Biochemist: The target is tomato intracellular ribonuclease LX: SQDFDFFYFVQQWPASYCDTRRSCCYPTTGKPDEDFSIHGLWPNYKDGKWPQNCDRESSLDESEFSDLISTMEKNWPSLACPSSDGLKFWSHEWLKHGTCSALNQHAYFQTALDFKTKSNLLQNLNNAGIKPRNGDYYGVESIKKAIEKGVGHTPFIECNVDSQGNHQLYQVYLCVDSSASKFIDCPIFPHGGKCGSKIEFPSFSTNDDHDEF

The starting nanobody, numbered sequentially along its chain, is: DVQLVESGGGLVQPGGSLRLSCVASGFTFSSYAMGWVRQAPGKGLEWVSDISEGGSTGYADSVKGRFAISRDNAKNTLYLQMNRLKPEDTAVYYCAKEYDSSGWYYPDAFDIAGQGTQVTVSS

Backbone model:
């Protein structure tokens, strides 16, 4: 059996994915909501090592989670180019990480959806006055405290850099116990992810009304 | 299709050296960050080193000062020079290609595609 210590549960901010030099493509289902979206649920060991691809023959099977697909399109969109549905992204997450989770496909995807709802990241930030807004900067410690107040556990914040060189809120990591039942304090935080002391929290572009890049 | 072919592994005594190579095809090599991960028997995968498309390098603490990553974009080849090898370095070494450049969390950001090359350091 697969013996791992905890999960990272990782959500990403779509605006920060899309405003880098690589840009992005919206899924064929349309522009994602202005909300955090799921990146993945990733088994890990306490020593910083990880498993992956634990069953290379376990292909994604839509019939196993068909009732979840419309919810996943909303909450787990792919922003990869060219525009597509989410199946390639979900297949990658399943094959690489989900096969190591000790969950079947339905439970794996349902669990991630449930933890997104439970984490309530955007509302927790809003309750602390931290809102997506181009040109505004927020203290990284304030972001962590706002999330911790709502979730009960300190998150890890990963930043990326927009096309103009500004550091911005990109991904939020929370830890989940190995039975996939609750958030826990992270046994270890990821290394790297330079944020500085203050970072942007960008809105989606005002270009929603244009069909150009 | 992306292909990564690792070579250069073998059996070596503690204190010895090996140079690993990874020949890449199926993508524009010079446009992607590349890296090495390893897996010891019965253990999880471990990040070893990476190198950006521009040549900026990173190393795990356990190998820093002993290993040197490099790339030759003209030959589509990634290298890992391993010096002062220890029994703890025994593992299958895999070449990894950047999957999603927007993230830097290594387990998700890099994909393995090859069979790896075995390095065995025995006393």
């Amino acid at each position: 059996s697969q013996d791992f210590d905890f999960f990272y549960f990782v959500q990403q901010w779509p605006a920060s994915y899309c405003d880098t030099r690589r840009s992005c493509c919206y899924p064929t289902t349309g522009k994602p909501d202005e909300d955090f979206s799921i990146h993945g649920l990733w088994p890990n060991y306490k020593d910083g090592k990880w498993p992956q691809n634990c069953d290379r023959e376990s292909s994604l099977d839509e019939s196993e989670f068909s009732d979840l697909i419309s919810t996943m399109e909303k909450n787990w969109p792919s922003l990869a180019c060219p525009s597509s549905d989410g199946l390639k992204f979900w297949s990658h997450e399943w094959l690489k990480h989900g096969t190591c989770s000790a969950l079947n496909q339905h439970a794996y995807f349902q669990t991630a959806l449930d933890f997104k709802t439970k984490s309530n990241l955007l509302q927790n930030l809003n309750n602390a006055g931290i809102k997506p807004r181009n040109g505004d900067y927020y203290g990284v410690e304030s972001i962590k405290k706002a999330i911790e107040k709502g979730v009960g556990h300190t998150p890890f914040i990963e930043c990326n850099v927009d096309s103009q060189g500004n550091h911005q809120l990109y991904q939020v990591y929370l830890c989940v116990d190995s039975s996939a039942s609750k958030f826990i304090d992270c046994p270890i935080f990821p290394h790297g992810g330079k944020c500085g002391s203050k970072i942007e929290f960008p809105s989606f572009s005002t270009n929603d009304d244009h069909d150009e890049f | 299709d992306v292909q990564l072919v690792e070579s250069g592994g073998g059996l070596v005594q503690p204190g010895g050296s090996l140079r690993l190579s990874c020949v890449a095809s199926g993508f524009t090599f010079s446009s992607y960050a590349m890296g090495w991960v390893r897996q010891a028997p019965g253990k999880g995968l471990e990040w070893v080193s990476d190198i950006s498309e521009g040549g900026s390098t990173g190393y795990a603490d356990s190998v820093k000062g002993r290993f040197a990553i490099s790339r030759d974009n003209a030959k589509n080849t990634l290298y890992l020079q391993m010096n002062r090898l220890k029994p703890e370095d025994t593992a299958v070494y895999y070449c990894a290609k950047e999957y999603d450049s927007s993230g830097w969390y290594y387990p998700d950001a890099f994909d393995i595609a090859g069979q790896g090359t075995q390095v065995t350091v025995s006393s």

Structural biologist: All the structures and binding outcomes here are computed, and none has been measured.

Biochemist: What happens when binder serine 52 goes to tyrosine and glutamate 53 to serine?

Structural biologist: Neither original residue has a steady target contact, and predicted binding is about the same. The replacements find no partner either, although the binder loop around positions 100 to 104 gains hydrogen bonds. The starting sequence remains the working design.

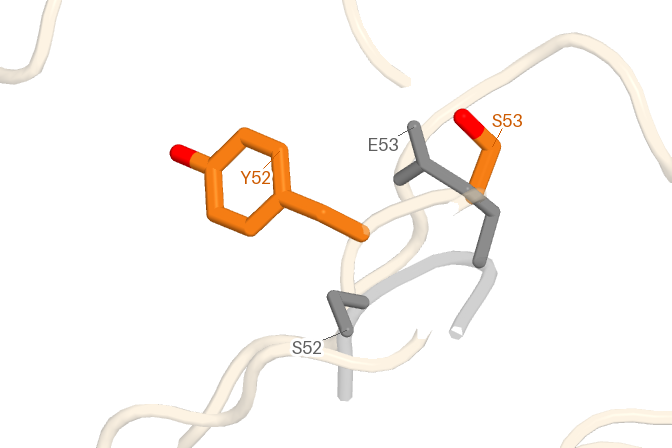
Serine 52 to tyrosine and glutamate 53 to serine, with old side chains gray and new ones orange; target residues, blue in close-ups, are too distant to appear. Here and below, any dashes link polar atoms that lie close in one sampled model; the text follows the consensus of the predictions, so the two can differ.

Biochemist: And serine 101 to alanine with tyrosine 105 to serine?

Structural biologist: Ser101 grazes target Arg22, while Tyr105 lies against target Tyr8, Trp42, Tyr173 and Pro190 and hydrogen-bonds to Asn44. Computed binding hardly moves, so neither mutation is kept. The pose shifts: Ala101's backbone hydrogen-bonds to target Ser78, and Ser105 to Glu158, Gln171 and Tyr173. These polar contacts may offset the lost aromatic packing.

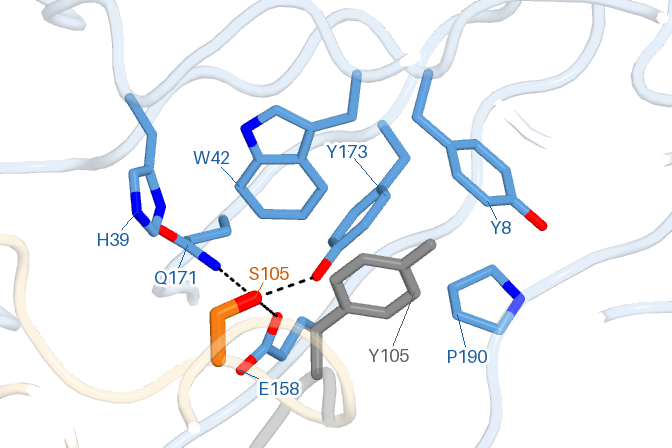
Tyrosine 105 to serine, with target Tyr8, Trp42, Glu158, Gln171 and Tyr173.

Biochemist: What about glutamate 53 to serine with glutamate 98 to glycine?

Structural biologist: Glu53 has no steady partner, but Glu98 forms a salt bridge with target Arg22. This mutant is predicted to weaken binding and is dropped. Neither replacement engages the target, the pose shifts, and binder Tyr99 and Asp111 lose contacts with target His92. Losing the Glu98 charge pair is the likelier cause.

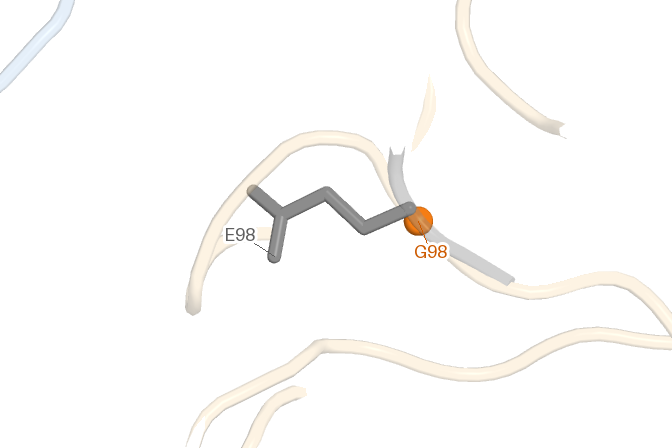
Glutamate 98 to glycine, with the old binder laid onto the new pose and no target residue close enough to draw.

Biochemist: Suppose glutamate 53 to serine comes with alanine 109 to serine?

Structural biologist: Both start without steady contacts, and predicted affinity is essentially unchanged. Ser109 only brushes target Lys96, probably too lightly to matter. The working design stands.

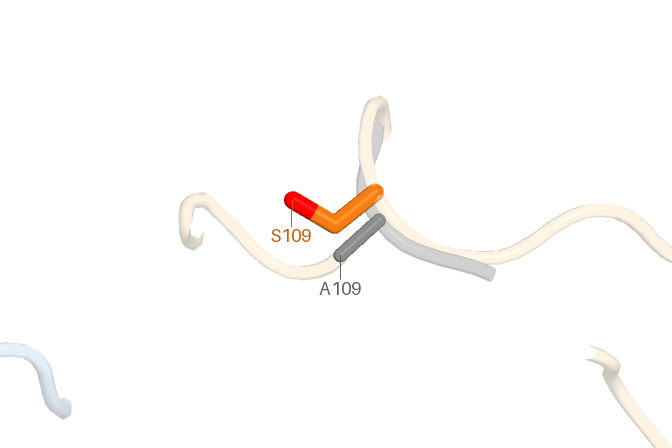
Alanine 109 to serine, with no target residue near enough to show.

Biochemist: What does glycine 103 to alanine do?

Structural biologist: Gly103 lightly touches target Glu158 and Tyr170. The mutation is predicted to boost binding and enters the working design. Ala103 has no steady partner, so contacts don't explain the gain. Alanine allows fewer backbone conformations than glycine and might steady the loop.

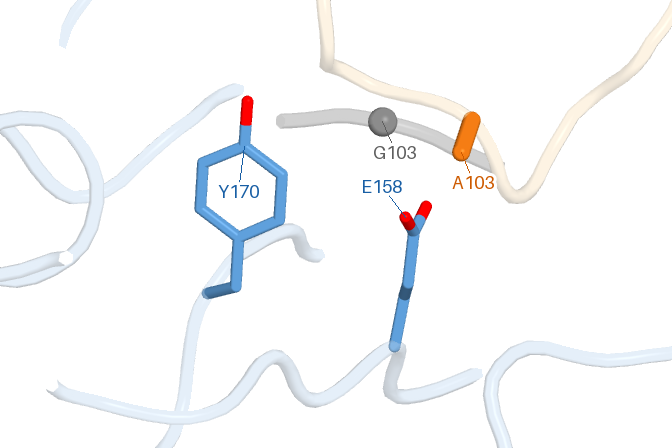
Glycine 103 to alanine, beside target Glu158 and Tyr170.

Biochemist: From there, how about glutamate 53 to serine, serine 102 to threonine and alanine 103 back to glycine?

Structural biologist: In the working design, Glu53 now pairs with target Arg22, Ser102 skims target His39, Glu158 and Tyr170, and Ala103 is unengaged. Computed binding goes down, and the mutant is set aside. Thr102 hydrogen-bonds to target His39 and Tyr170 and meets Phe89, but the Glu53 salt bridge disappears, as does packing of binder Val37 and Trp47 against target Trp50. Those losses, or undoing the alanine, could be responsible.

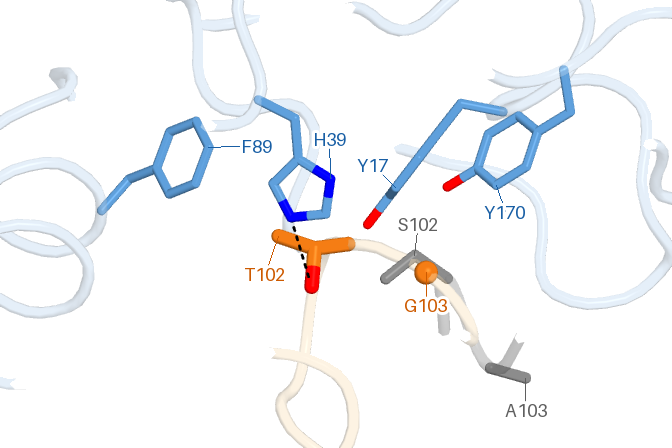
Serine 102 to threonine and alanine 103 to glycine, with the old binder laid onto the new pose, near target Tyr17, His39, Phe89 and Tyr170.

Biochemist: And aspartate 100 to tyrosine?

Structural biologist: Asp100 just reaches target Tyr17. Predicted binding stays level, so the mutation isn't retained. Tyr100 hydrogen-bonds to target Gln12 and rests against Tyr17 and His39. The ring seems to fit, but those added contacts bring no clear advantage.

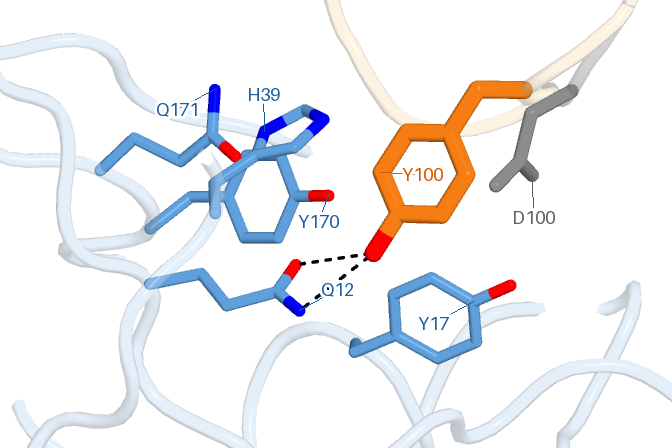
Aspartate 100 to tyrosine, among target Gln12, Tyr17 and His39.

Biochemist: What if aspartate 100 to tyrosine joins serine 31 to glutamate and alanine 103 to glycine?

Structural biologist: Ser31 and Ala103 lack steady partners, and Asp100 has only that light touch. Again computed binding is similar, and the working design stays. Glu31 grazes target Arg22, and Tyr100 now packs against Arg22, with hydrogen bonds to its backbone and to target Tyr17. Binder Trp104 loses packing with target Glu158 and Gly192, so gains and losses may cancel.

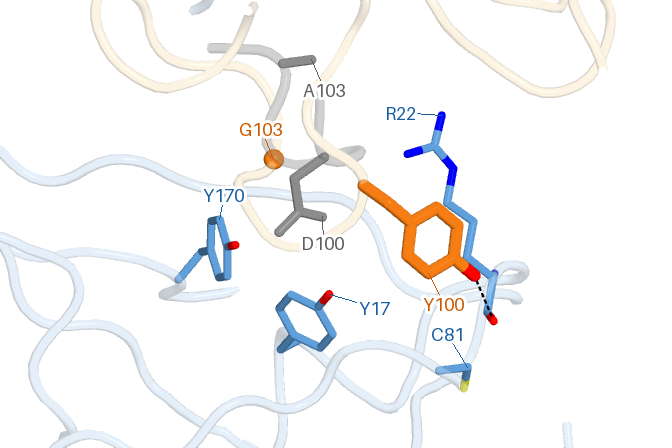
Aspartate 100 to tyrosine and alanine 103 to glycine, with target Tyr17, Arg22, Cys81 and Tyr170.

Biochemist: How do glutamate 53 to serine, glutamate 98 to aspartate and alanine 103 to glycine fare?

Structural biologist: Both glutamates form salt bridges with target Arg22, while Ala103 has no steady contact. Predicted affinity decreases sharply, and the mutant is discarded. None of the replacements holds the target, and binder Tyr105 loses contacts with target Tyr8 and Asn44. Aspartate keeps the charge but may be too short to reach Arg22. Losing both bridges plausibly hurts, though the glycine may contribute.

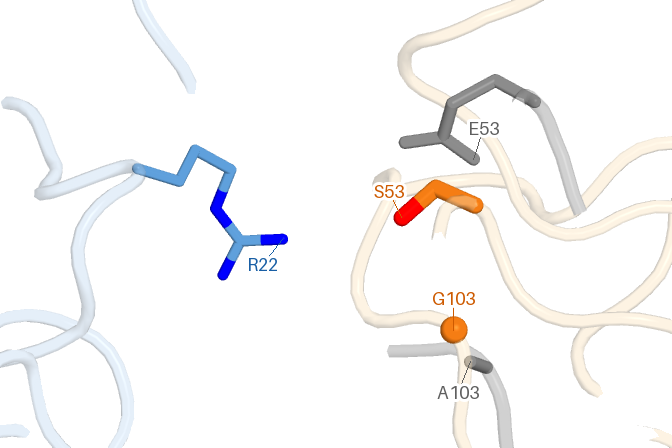
Alanine 103 to glycine and glutamate 53 to serine, with target Arg22.

Biochemist: What about serine 31 to glutamate, lysine 64 to glutamate, aspartate 100 to tyrosine and tyrosine 105 to tryptophan?

Structural biologist: Ser31 and Lys64 are unengaged, Asp100 brushes target Tyr17, and Tyr105 contacts target Tyr8, Trp42, Asn44, Tyr173 and Pro190. This mutant outperforms the working design in silico and replaces it. Tyr100 hydrogen-bonds to target Gln12 and nestles against Tyr17, His39 and Phe89, while Trp105 leans on target His191. Glu31's backbone bonds to target Arg22, and Glu64 finds no partner. The aromatic packing may help, but no single mutation can take the credit.

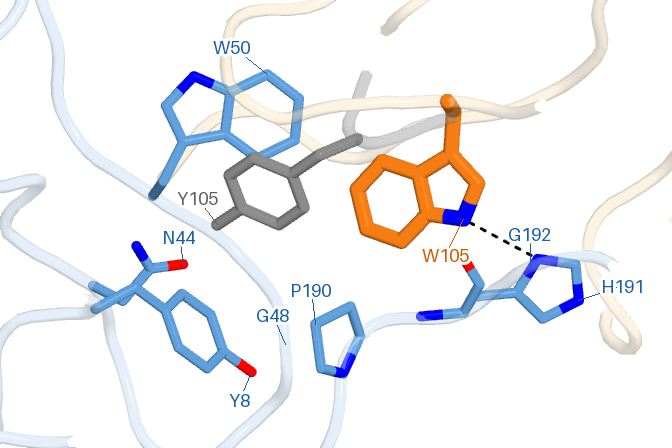
Tyrosine 105 to tryptophan, with target Tyr8, Asn44, Trp50, Pro190 and His191.

Biochemist: Then serine 101 to valine with tryptophan 105 to glutamine?

Structural biologist: Ser101's backbone hydrogen-bonds to target Tyr170, and Trp105 rests on target His191. Predicted binding barely changes, so neither is adopted. Val101 keeps the backbone bond and adds packing with target Tyr17 and Arg22. Gln105 both touches and hydrogen-bonds to His191, suggesting that a large ring is dispensable here.

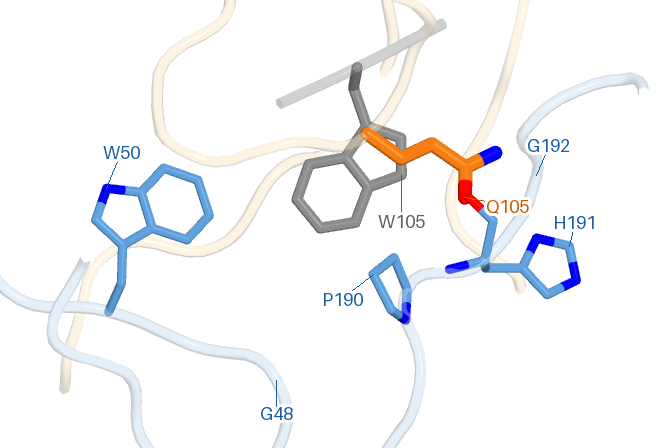
Tryptophan 105 to glutamine, near target Trp50, Pro190, His191 and Gly192.

Biochemist: And alanine 103 to serine with tyrosine 106 to threonine?

Structural biologist: Ala103 skims target Glu158, Cys159 and Asn160, and Tyr106 grazes target Trp42 and Tyr173. Computed binding probably goes down, so the working design stays. Ser103 hydrogen-bonds to Glu158 and Thr106 sits against Tyr173. Losses elsewhere, including the salt bridge from binder Asp108 to target Lys96, may outweigh those gains.

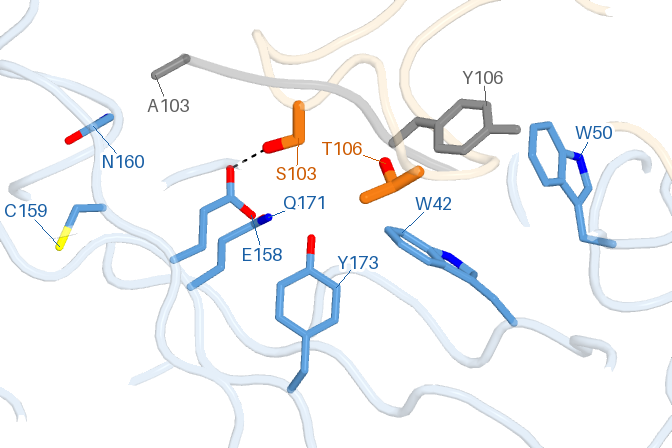
Tyrosine 106 to threonine and alanine 103 to serine, with target Trp42, Glu158, Asn160 and Tyr173.

Biochemist: What if serine 101 to glycine accompanies those same two mutations?

Structural biologist: Ser101 has its backbone bond to target Tyr170, and Ala103 and Tyr106 their glancing contacts. Predicted affinity increases slightly, and all three mutations are carried forward. Gly101 preserves the bond, Ser103 brushes target Glu158 and Tyr173, and Thr106 packs against target Trp42 as well as Tyr173. Only the glycine distinguishes this from the previous mutant, so its flexibility may help the loop accommodate the other two.

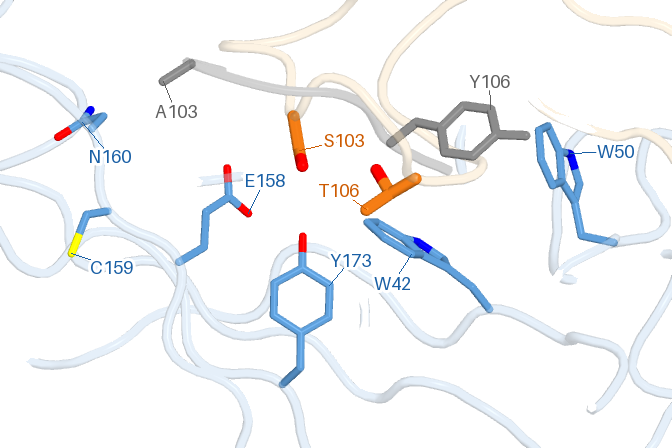
Tyrosine 106 to threonine and alanine 103 to serine, beside target Trp42, Trp50, Glu158 and Tyr173.

Biochemist: What does glutamate 53 to serine do alone?

Structural biologist: Glu53 forms a salt bridge with target Arg22. Computed binding holds about steady, and the glutamate stays. Ser53 has no lasting contact, so this bridge seems expendable here, perhaps because binder Glu98 can still pair with the arginine.

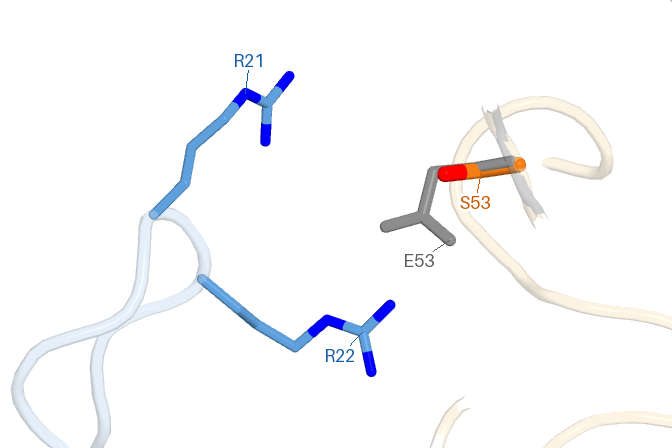
Glutamate 53 to serine, with target Arg21 and Arg22.

Biochemist: And tyrosine 100 to isoleucine?

Structural biologist: Tyr100 lies against target Tyr17, His39, Ser78, Ala80 and Phe89 and hydrogen-bonds to the backbones of Pro77 and Leu79. The mutant performs comparably in silico and isn't kept. Ile100 retains packing with His39 and Phe89, which may be the useful part, while new contacts from binder Ser102 could compensate for the rest.

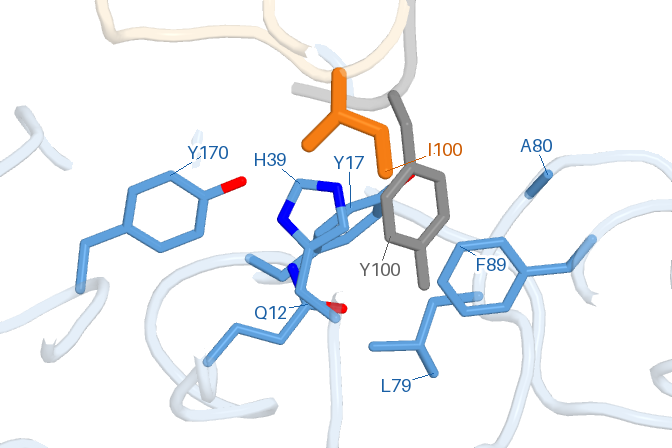
Tyrosine 100 to isoleucine, among target Tyr17, His39, Leu79, Ala80 and Phe89.

Biochemist: How about glutamate 53 to serine with tryptophan 104 to tyrosine?

Structural biologist: Glu53 pairs with target Arg22, and Trp104 scarcely reaches target Gly193. Predicted affinity is much the same, leaving the working design in place. Tyr104 hydrogen-bonds to target Glu158 and the Cys159 backbone and lies along Gly192 and Gly193, while Ser53 gives up the salt bridge. The contacts don't explain why the closer fit brings no gain.

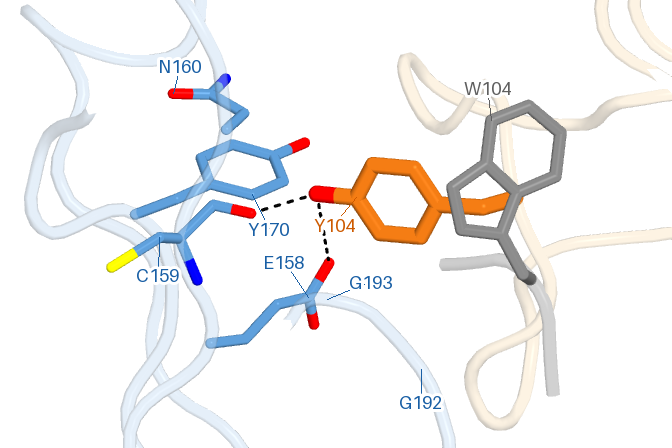
Tryptophan 104 to tyrosine, with target Glu158, Cys159, Gly192 and Gly193.

Biochemist: What happens with binder aspartate 50 to tyrosine?

Structural biologist: Asp50 has no steady target contact. The mutation is predicted to strengthen binding slightly and is kept. Tyr50 has no partner either, but binder Trp47 gains packing against target His191, so the effect may be indirect.

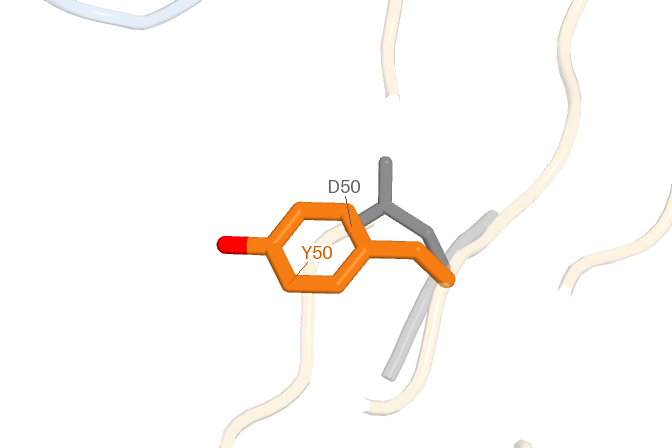
Aspartate 50 to tyrosine, with no target residue close enough to appear.

Biochemist: Which design comes out best overall?

Structural biologist: That last mutant, which has a confidently modelled interface and far outperforms the start in silico. It carries Glu31, Tyr50, Glu64, Tyr100, Gly101, Ser103, Trp105 and Thr106.

Its sequence is: DVQLVESGGGLVQPGGSLRLSCVASGFTFSEYAMGWVRQAPGKGLEWVSYISEGGSTGYADSVEGRFAISRDNAKNTLYLQMNRLKPEDTAVYYCAKEYYGSSWWTPDAFDIAGQGTQVTVSS

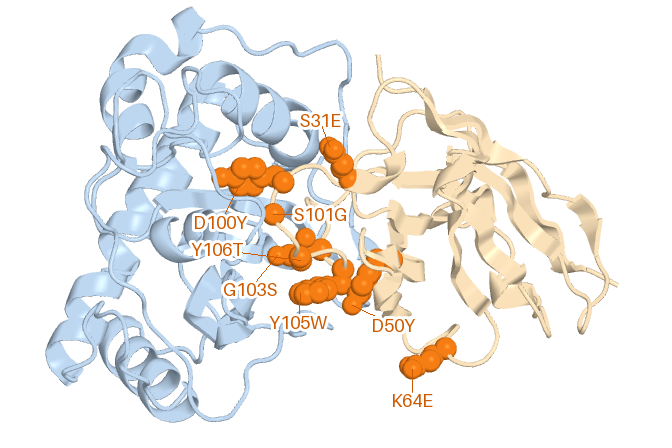
The whole final complex, with the target pale blue, the binder pale orange and side chains that differ from the start as orange spheres.

Biochemist: So what does this target want from a binder?

Structural biologist: The predictions favor glutamate at binder position 98, long enough to reach target Arg22, with Glu53 as an optional second partner. They also favor designs that keep binder Val37, Leu45 and Trp47 as a hydrophobic patch around target Trp50. Binder Tyr99, Pro107, Asp108, Phe110 and Asp111 engage target His92, Lys96 and His97 through packing, hydrogen bonds and a salt bridge. Neither of those two groups is mutated here, so their importance is inferred from contacts.

Within the long binder loop, the favored combination has a bulky side chain at 100 against target His39 and Phe89, small residues at 101 and 103, tryptophan at 105 beside target His191, and threonine at 106 against target Trp42. Isoleucine at 100 is tolerated, as is glutamine at 105 alongside Val101. Outside the loop, tyrosine at binder position 50 adds a little.

The predictions argue against shortening Glu98, although that evidence comes from combined mutations, and probably against introducing Ser103 and Thr106 without Gly101. Extra contacts alone often leave computed binding unchanged, so loop residues are best judged together.